The target is large ribosomal subunit protein eL33 from Candidatus Bathyarchaeota archaeon.

Target sequence: MVKEKTEGLTYATVINFRIGLKTQKNNELLLKIPNIEDSSRAAGYIGKKVVCLLGSKKIHGKIVDVHGKNGVVRARFKKGLPGDVVGTKVLVF

Starting antibody Fv, numbered sequentially along each chain: VH: EVQLQQSGGELAKPGASVKMSCKSSGYTYPIHQDHWAKQAAGAGLEWIGYIFQFLGYIAYNAAFKGKATLAADKSSSTAYMAAAALTSEDSAVYYCARRDYRRSDYWGQGTTLTVSS VL: DVLMTQAPLTLPVSLGDQASISCRSSQALDDSDFDYSLEWYLQKPGQSPALLIYKVSNRASGVPDRFSGSGSGTDFTLKISRVEAEDLGVYYCFQDLEFPLTFGGGTKLEIK

Predicted complex (target, then binder):
């Protein structure tokens, strides 16, 4: 490939909030990254940046931990996310 | 070589609408954002908004809501900006720019819009 | 909105001088990884803007090392160690932290 190729960018699907929607801690999401099915591979994403663009907003976050045994990760965002974020995609860098 | 080629300059009457295009070539990565900016004569740059085709998201600077409409056509690799209800204050150079996760920036050459009486 | 304020508005220099341009944001520009979403662009006469510096201090491809960026929080600086004729134009700082994306008002670098 002669031109600059893309490195490290992917996306994840929002599965749920980590904490209920009624608290300031609604800034944490559970994410599913394509083809990541176990916690060992999911751990490789700890430290990666995430960005949510839903609702004409730009909200930054970071993958902070794995969640469970099936490849799910937990991300912490700088601001709370809207309730309709579940099922949408976020960018992972 | 990546190029963003913008459509030619426009001369419009007050109250009219225009539609500008921004065609990309030499760029094959699908996860990118196409942004638009305005620069009036002797003025700085003002962000209009963006379209993120991959996820289908569009965002606008509030100052341009109702003025600008962004669209994109993946099959032709072309982004569009339409501007409505033109006034002399819409006279400016309009740029398209493509950004991706590596902070690579590609800019079109600009489209000059002149709104006359 | 994040306001970006540049100083000076016009910076007259002699070739070979050091130049320094200030940019202040109305809020801190750090993202989740403590990087700062602050960029510098140069628009040479008759040209489109071109990326010069990203993440405060990283030079874009092809940018000479006489350009350096620094800063944190809300205060950022672009320095040119030895100004050359090809450096003349308008410099913009820019934040890509949150929407709307915003530019500073610009600093015109010109010859005395």
């Amino acid at each position: 490939m002669v031109k600059e190729k893309t490195e490290g960018l992917t996306y994840a699907t929002v599965i749920n909030f980590r904490i209920g929607l009624k608290t300031q801690k609604n800034n944490e999401l559970l994410l599913k990254i394509p083809n990541i099915e176990d916690s060992s591979r999911a751990a490789g994403y700890i430290g990666k940046k995430v960005v949510c663009l839903l609702g004409s907003k730009k909200i930054h976050g970071k993958i902070v931990d794995v969640h469970g045994k099936n490849g799910v990760v937990r991300a912490r965002f700088k601001k709370g996310l809207p309730g309709d974020v579940v099922g949408t995609k976020v960018l992972v860098f | 070589e990546v190029q963003l080629q913008q459509s030619g300059g426009e001369l419009a009457k007050p109250g009219a609408s225009v539609k500008m295009s921004c065609k990309s070539s030499g760029y094959t990565y699908p996860i990118h954002q196409d942004h638009w900016a305005k620069q009036a004569a002797g003025a700085g740059l003002e962000w209009i908004g963006y379209i993120f085709q991959f996820l289908g998201y569009i965002a606008y600077n509030a100052a341009f809501k109702g003025k600008a409409t962004l669209a994109a056509d993946k099959s032709s690799s072309t982004a569009y900006m339409a501007a409505a209800a033109l006034t002399s204050e819409d006279s400016a150079v309009y740029y398209c720019a493509r950004r991706d996760y590596r902070r690579s920036d590609y800019w079109g050459q600009g489209t000059t819009l002149t709104v006359s009486s | 909105d994040v306001l970006m304020t540049q100083a000076p508005l016009t910076l007259p220099v002699s070739l070979g001088d050091q130049a320094s341009i200030s940019c202040r944001s109305s809020q801190a520009l750090d993202d989740s990884d403590f990087d700062y979403s602050l960029e510098w662009y140069l628009q040479k006469p008759g040209q489109s803007p071109a990326l010069l510096i990203y993440k405060v201090s990283n030079r874009a491809s092809g940018v000479p090392d006489r350009f350096s960026g620094s800063g944190s929080g809300t205060d950022f600086t672009l320095k040119i160690s030895r100004v050359e004729a090809e450096d003349l134009g308008v410099y913009y700082c820019f934040q890509d932290l949150e929407f709307p994306l915003t530019f500073g008002g610009g600093t015109k670098l010109e010859i005395k």

All structures here, and every gain, loss or tie in binding, are computed rather than measured.

The first design, VH I31V with VL E98D, is predicted to bind far more loosely than the starting antibody. VH I31 in CDR-H1 originally rests against target L9, while VL E98 in CDR-L3 only grazes target K58 and K79. Both side chains get shorter, but the model cannot place the variant reliably, so the cause is unclear.

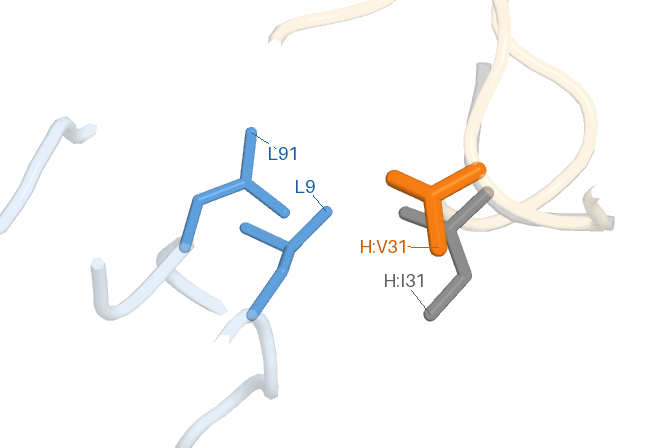
VH I31V beside target L9 and L91, with the old side chain gray, the new one orange and target residues blue. The close-ups each come from a single predicted structure, whose polar contacts are dashed; a bond that most other predictions lack is treated as absent in the text.

Relative to the current lead, still the starting antibody, VH Y29H with VH F52W makes a much poorer predicted binder. VH Y29 in CDR-H1 lies against target T6 and L9, and VH F52 in CDR-H2 covers target L53 and L91. Two aromatic contacts change size at once, and no dependable structure emerges to show which matters.

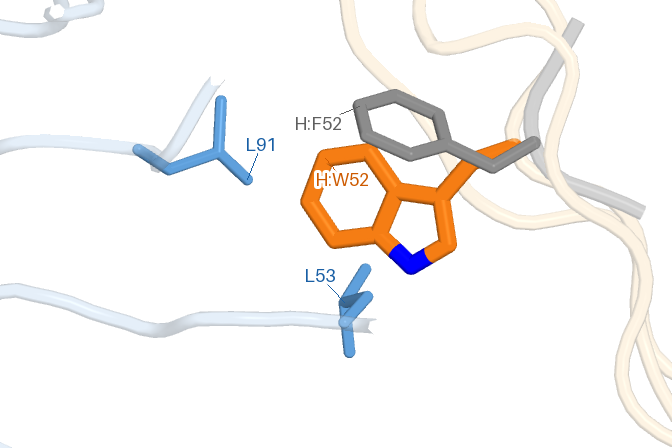
VH F52W with target L53 and L91.

Swapped into the current lead, VH T28D and VH L55A severely impair predicted binding. VH T28 in CDR-H1 has no lasting contact, whereas VH L55 in CDR-H2 leans on target K89. Alanine may give up useful packing, but the variant's placement is uncertain and the added charge could also contribute.

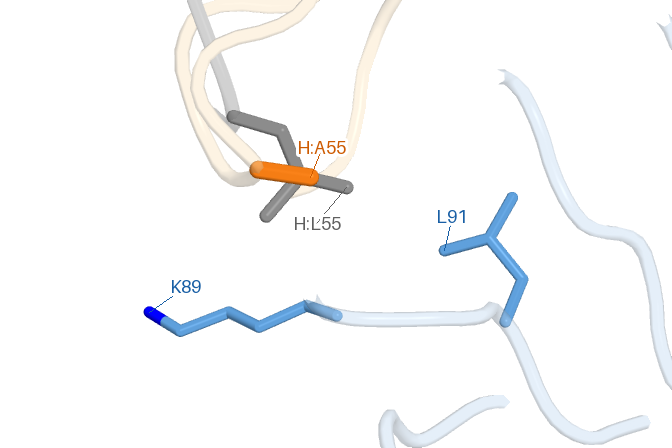
VH L55A with target K89 and L91.

Under VH Y57N and VL E98D, predicted binding is preserved. In CDR-H2, the tyrosine covers target L53 and L54; asparagine keeps the first contact and hydrogen-bonds to the backbone of target G55, plausibly an even trade. VL D98 still grazes target K58. The antibody shifts, and CDR-H1 loses its packing against target L9. Neither substitution is kept, though tolerance of VL E98D here casts suspicion on VH I31V in the first design.

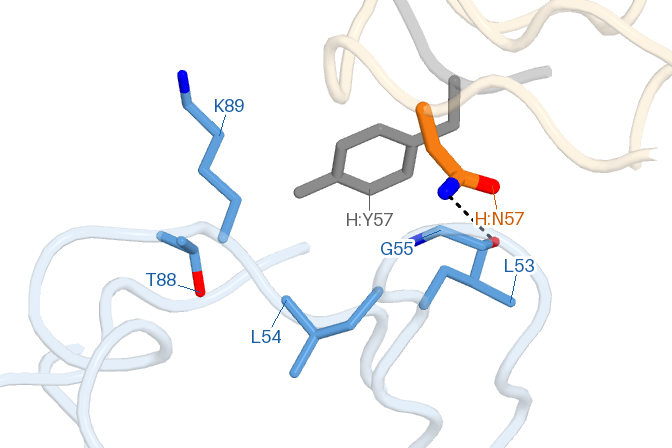
VH Y57N with target L53, L54 and G55.

The variant carrying VH R102Y and VL L97R shows far poorer predicted binding. VH R102 in CDR-H3 only brushes target K5 and E7, while VL L97 in CDR-L3 meets target H60 through packing and a backbone hydrogen bond. Arginine may be unwelcome on this lysine-rich face, but without a reliable model of the complex that remains a guess.

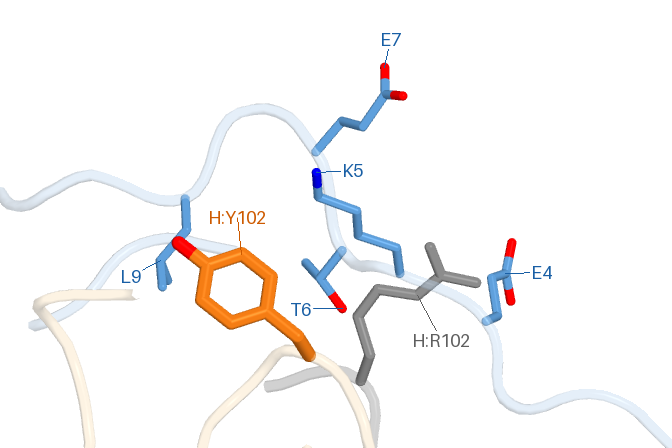
VH R102Y with target K5, T6 and E7.

After VL S37Y and VL L97Y, the interface is predicted to be more stable. VL S37 in CDR-L1 has no steady partner, but tyrosine reaches target H60. VL Y97 retains leucine's packing and backbone bond to the same histidine. Two aromatic rings around it may outweigh losses elsewhere, including the contact of VH Y101 with target F93. Both substitutions enter the current lead and share the credit.

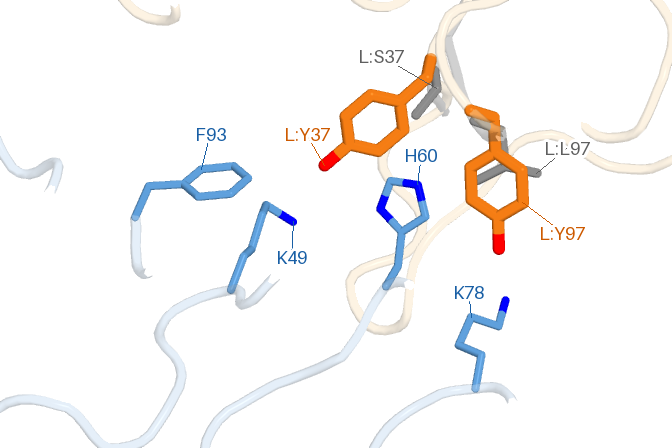
VL S37Y and VL L97Y with target K49, H60, K78 and F93.

With VH Y29R and VL D96S, binding is expected to be far looser than in the current lead. VH position 29 makes only glancing contact before and after. In CDR-L3, serine keeps the backbone hydrogen bond to target K58 but cannot replace aspartate's salt bridge. The antibody also shifts, and VL D31 trades its salt bridge with target K49 for one with K78. The lost negative charge is a plausible cause, although it is not tested alone.

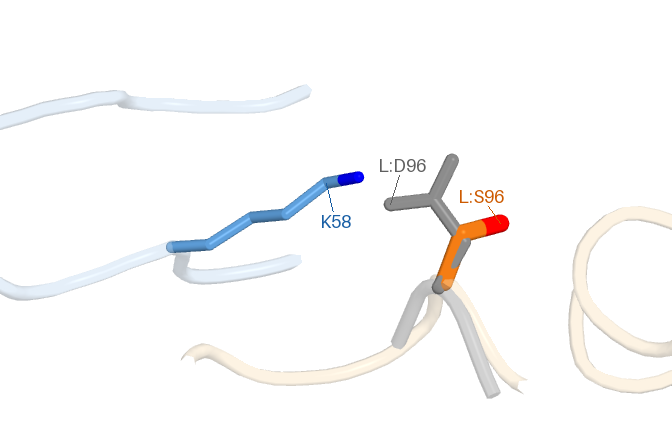
VL D96S with target K58.

Relative to the current lead, VH Q53E with VH Y57F makes a better predicted binder. Position 53 in CDR-H2 has no stable target contact in either form. Phenylalanine gives up tyrosine's hydrogen bond to the target G55 backbone but stays on target L53 and L54. VH F54 gains packing against target T10 and L91, and VH Y101 regains target F93. Better nonpolar fit could explain the gain, as could glutamate's distant attraction to the target's lysines. Both are carried forward.

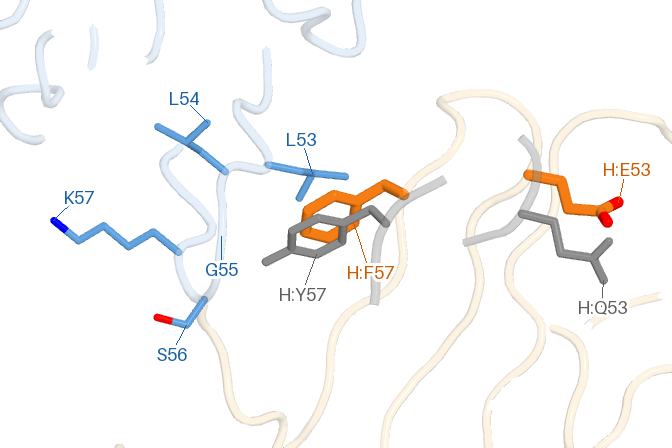
VH Y57F and VH Q53E with target L53, L54, G55, S56 and K57.

Introduced into the current lead, VH F57M and VL D31L sharply impair predicted binding. Methionine holds target L53 but loses L54. In CDR-L1, VL D31 forms a salt bridge with target K49 and touches target H60; leucine does neither. The antibody shifts, and VL D30 loses its backbone bond to target K78. Removing a lysine's acidic partner again looks costly, though methionine may share the blame.

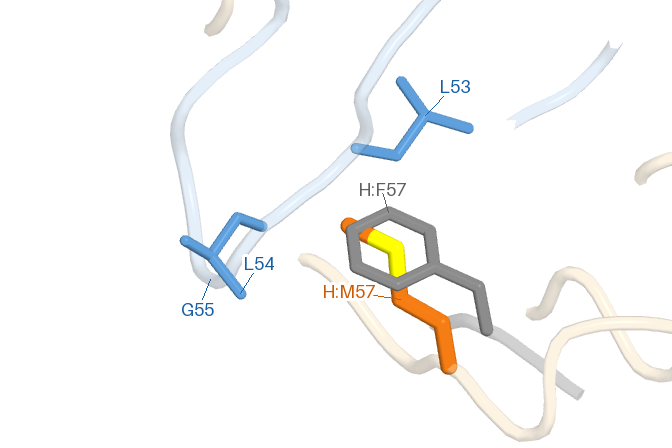
VH F57M with target L53, L54 and G55.

Under VH Y50Q and VH F52W, predicted binding is impaired. Glutamine loses the faint contact that VH Y50 in CDR-H2 makes with target L53. Tryptophan still covers target L53 and L91, but nearby VH F54 comes off target T10 and L91, suggesting that the larger ring, the loss of tyrosine or both disturb the loop's fit.

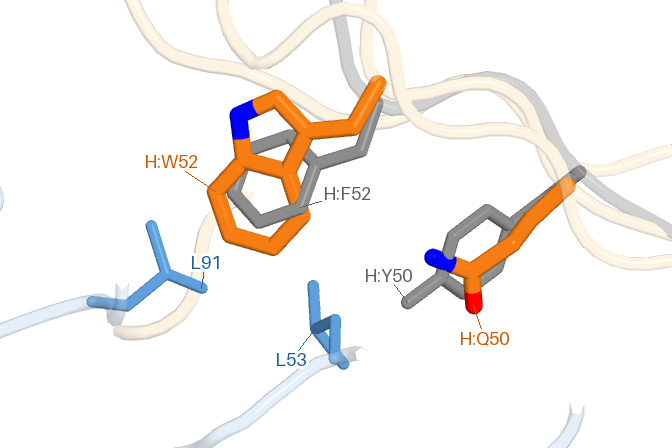
VH F52W and VH Y50Q with target L53 and L91.

The VH P30T variant shows essentially unchanged predicted binding. This CDR-H1 proline only skims target T6, and threonine finds no regular partner, so little seems to depend on that contact. The current lead keeps proline.

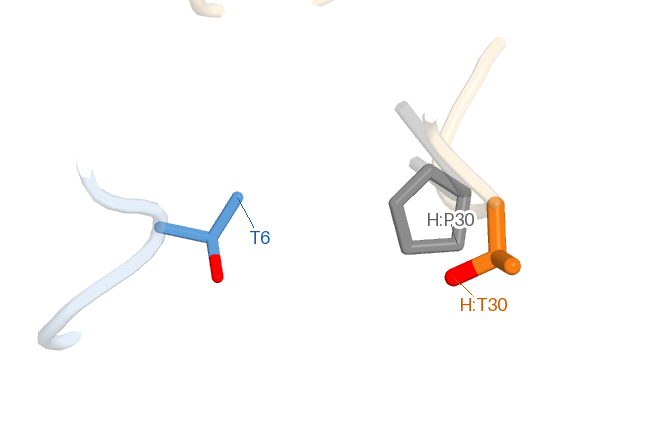
VH P30T with target T6.

After VL S32L, the modelled interface is more stable. Serine in CDR-L1 touches only target K62, whereas leucine lies across target G61, K62, R76 and K78. Lysine and arginine have long hydrocarbon stems, which probably give leucine a nonpolar surface despite their charged tips. VL D30 also gains a salt bridge with target K78. The substitution earns the credit alone and joins the current lead.

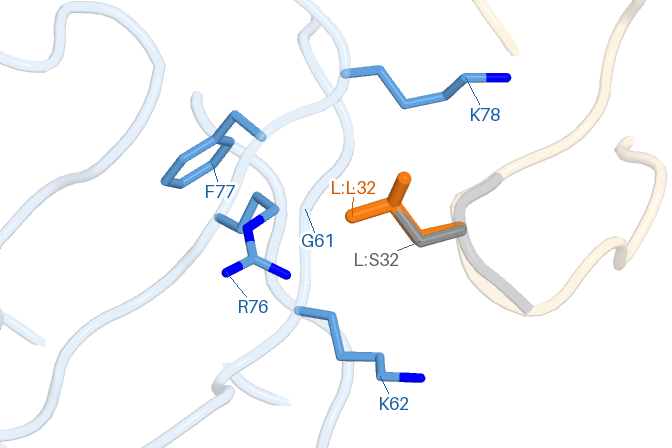
VL S32L with target G61, K62, R76, F77 and K78.

With VH F57N and VH R103S, binding is expected to be on par with the current lead. Asparagine again exchanges packing against target L54 for a hydrogen bond to the target G55 backbone. In CDR-H3, serine loses arginine's packing and salt bridge with target E4, with no evident net cost. Neither is kept.

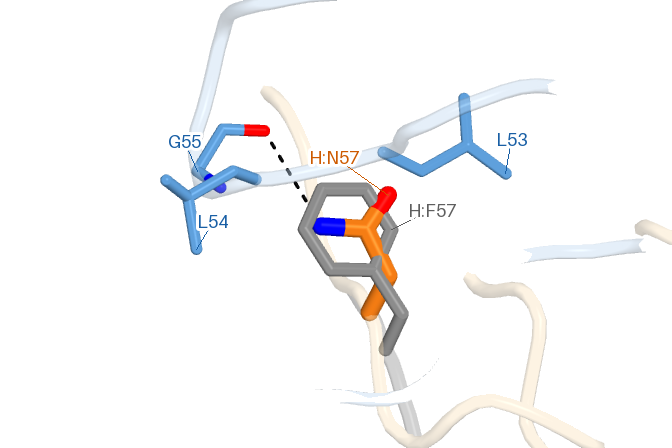
VH F57N with target L53, L54 and G55.

Relative to the current lead, VH R103Q makes an equivalent predicted binder. Glutamine also lets go of target E4, and as a lone substitution it suggests that this salt bridge adds little, perhaps because water competes for both charges. Arginine stays.

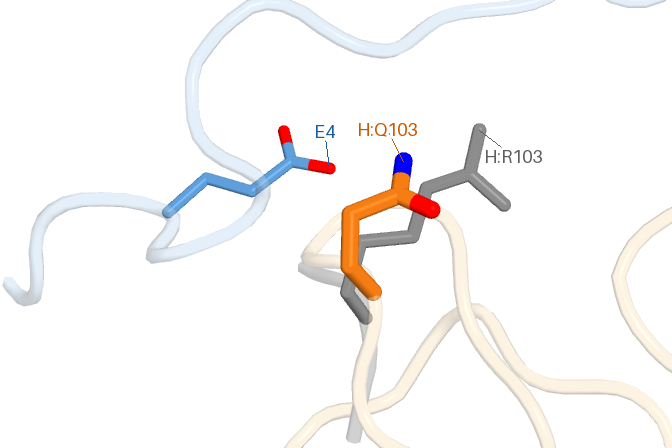
VH R103Q with target E4.

Swapped into the current lead, VL Y97F leaves predicted binding about the same. Phenylalanine keeps both the packing and the backbone bond with target H60, so the hydroxyl appears dispensable. Tyrosine is retained.

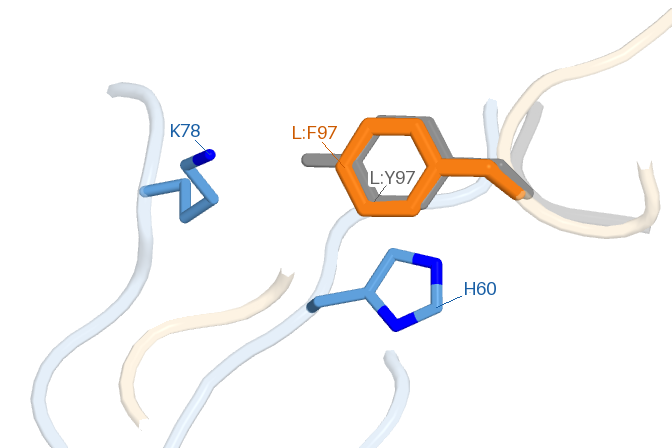
VL Y97F with target H60 and K78.

The best design overall carries VH Q53E and Y57F with VL S32L, S37Y and L97Y, and is predicted to bind far better than the starting antibody.

Final sequence: VH: EVQLQQSGGELAKPGASVKMSCKSSGYTYPIHQDHWAKQAAGAGLEWIGYIFEFLGFIAYNAAFKGKATLAADKSSSTAYMAAAALTSEDSAVYYCARRDYRRSDYWGQGTTLTVSS VL: DVLMTQAPLTLPVSLGDQASISCRSSQALDDLDFDYYLEWYLQKPGQSPALLIYKVSNRASGVPDRFSGSGSGTDFTLKISRVEAEDLGVYYCFQDYEFPLTFGGGTKLEIK

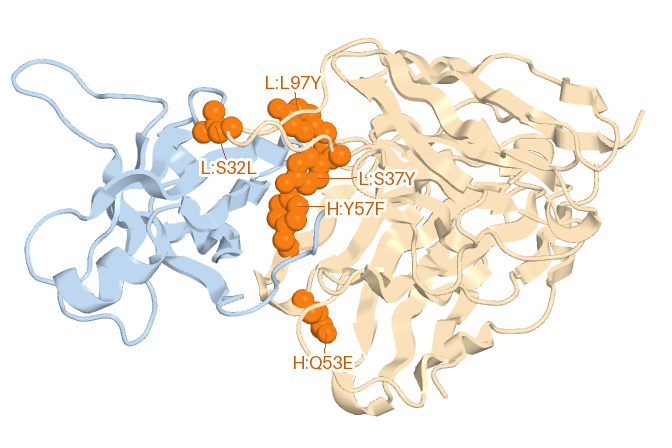
The final complex, with the target pale blue, the antibody pale orange and side chains that differ from the start as orange spheres.

The predictions favor nonpolar packing from VH and a mix of acidic and bulky side chains from VL. VH F52, F54, L55, F57 and Y101 cover the surface around target L53, L54, L91 and F93, while VH I31 holds target L9. VH position 57 also accepts asparagine, which bonds to the target backbone. VL D30, D31, D33, D35 and D96 supply negative charge for target K49, K58, K62 and K78. Aromatic rings at VL 37 and 97 are favored as a pair against target H60, and leucine at VL 32 is the one gain traced to a single substitution. VH 30 and 103 tolerate the replacements tried.

The predictions disfavor designs that remove the acid at VL 31 or 96, put arginine at VL 97, shorten VH I31 or L55, or enlarge VH F52 to tryptophan. Each of these warnings comes from paired substitutions, so the individual costs remain inferred.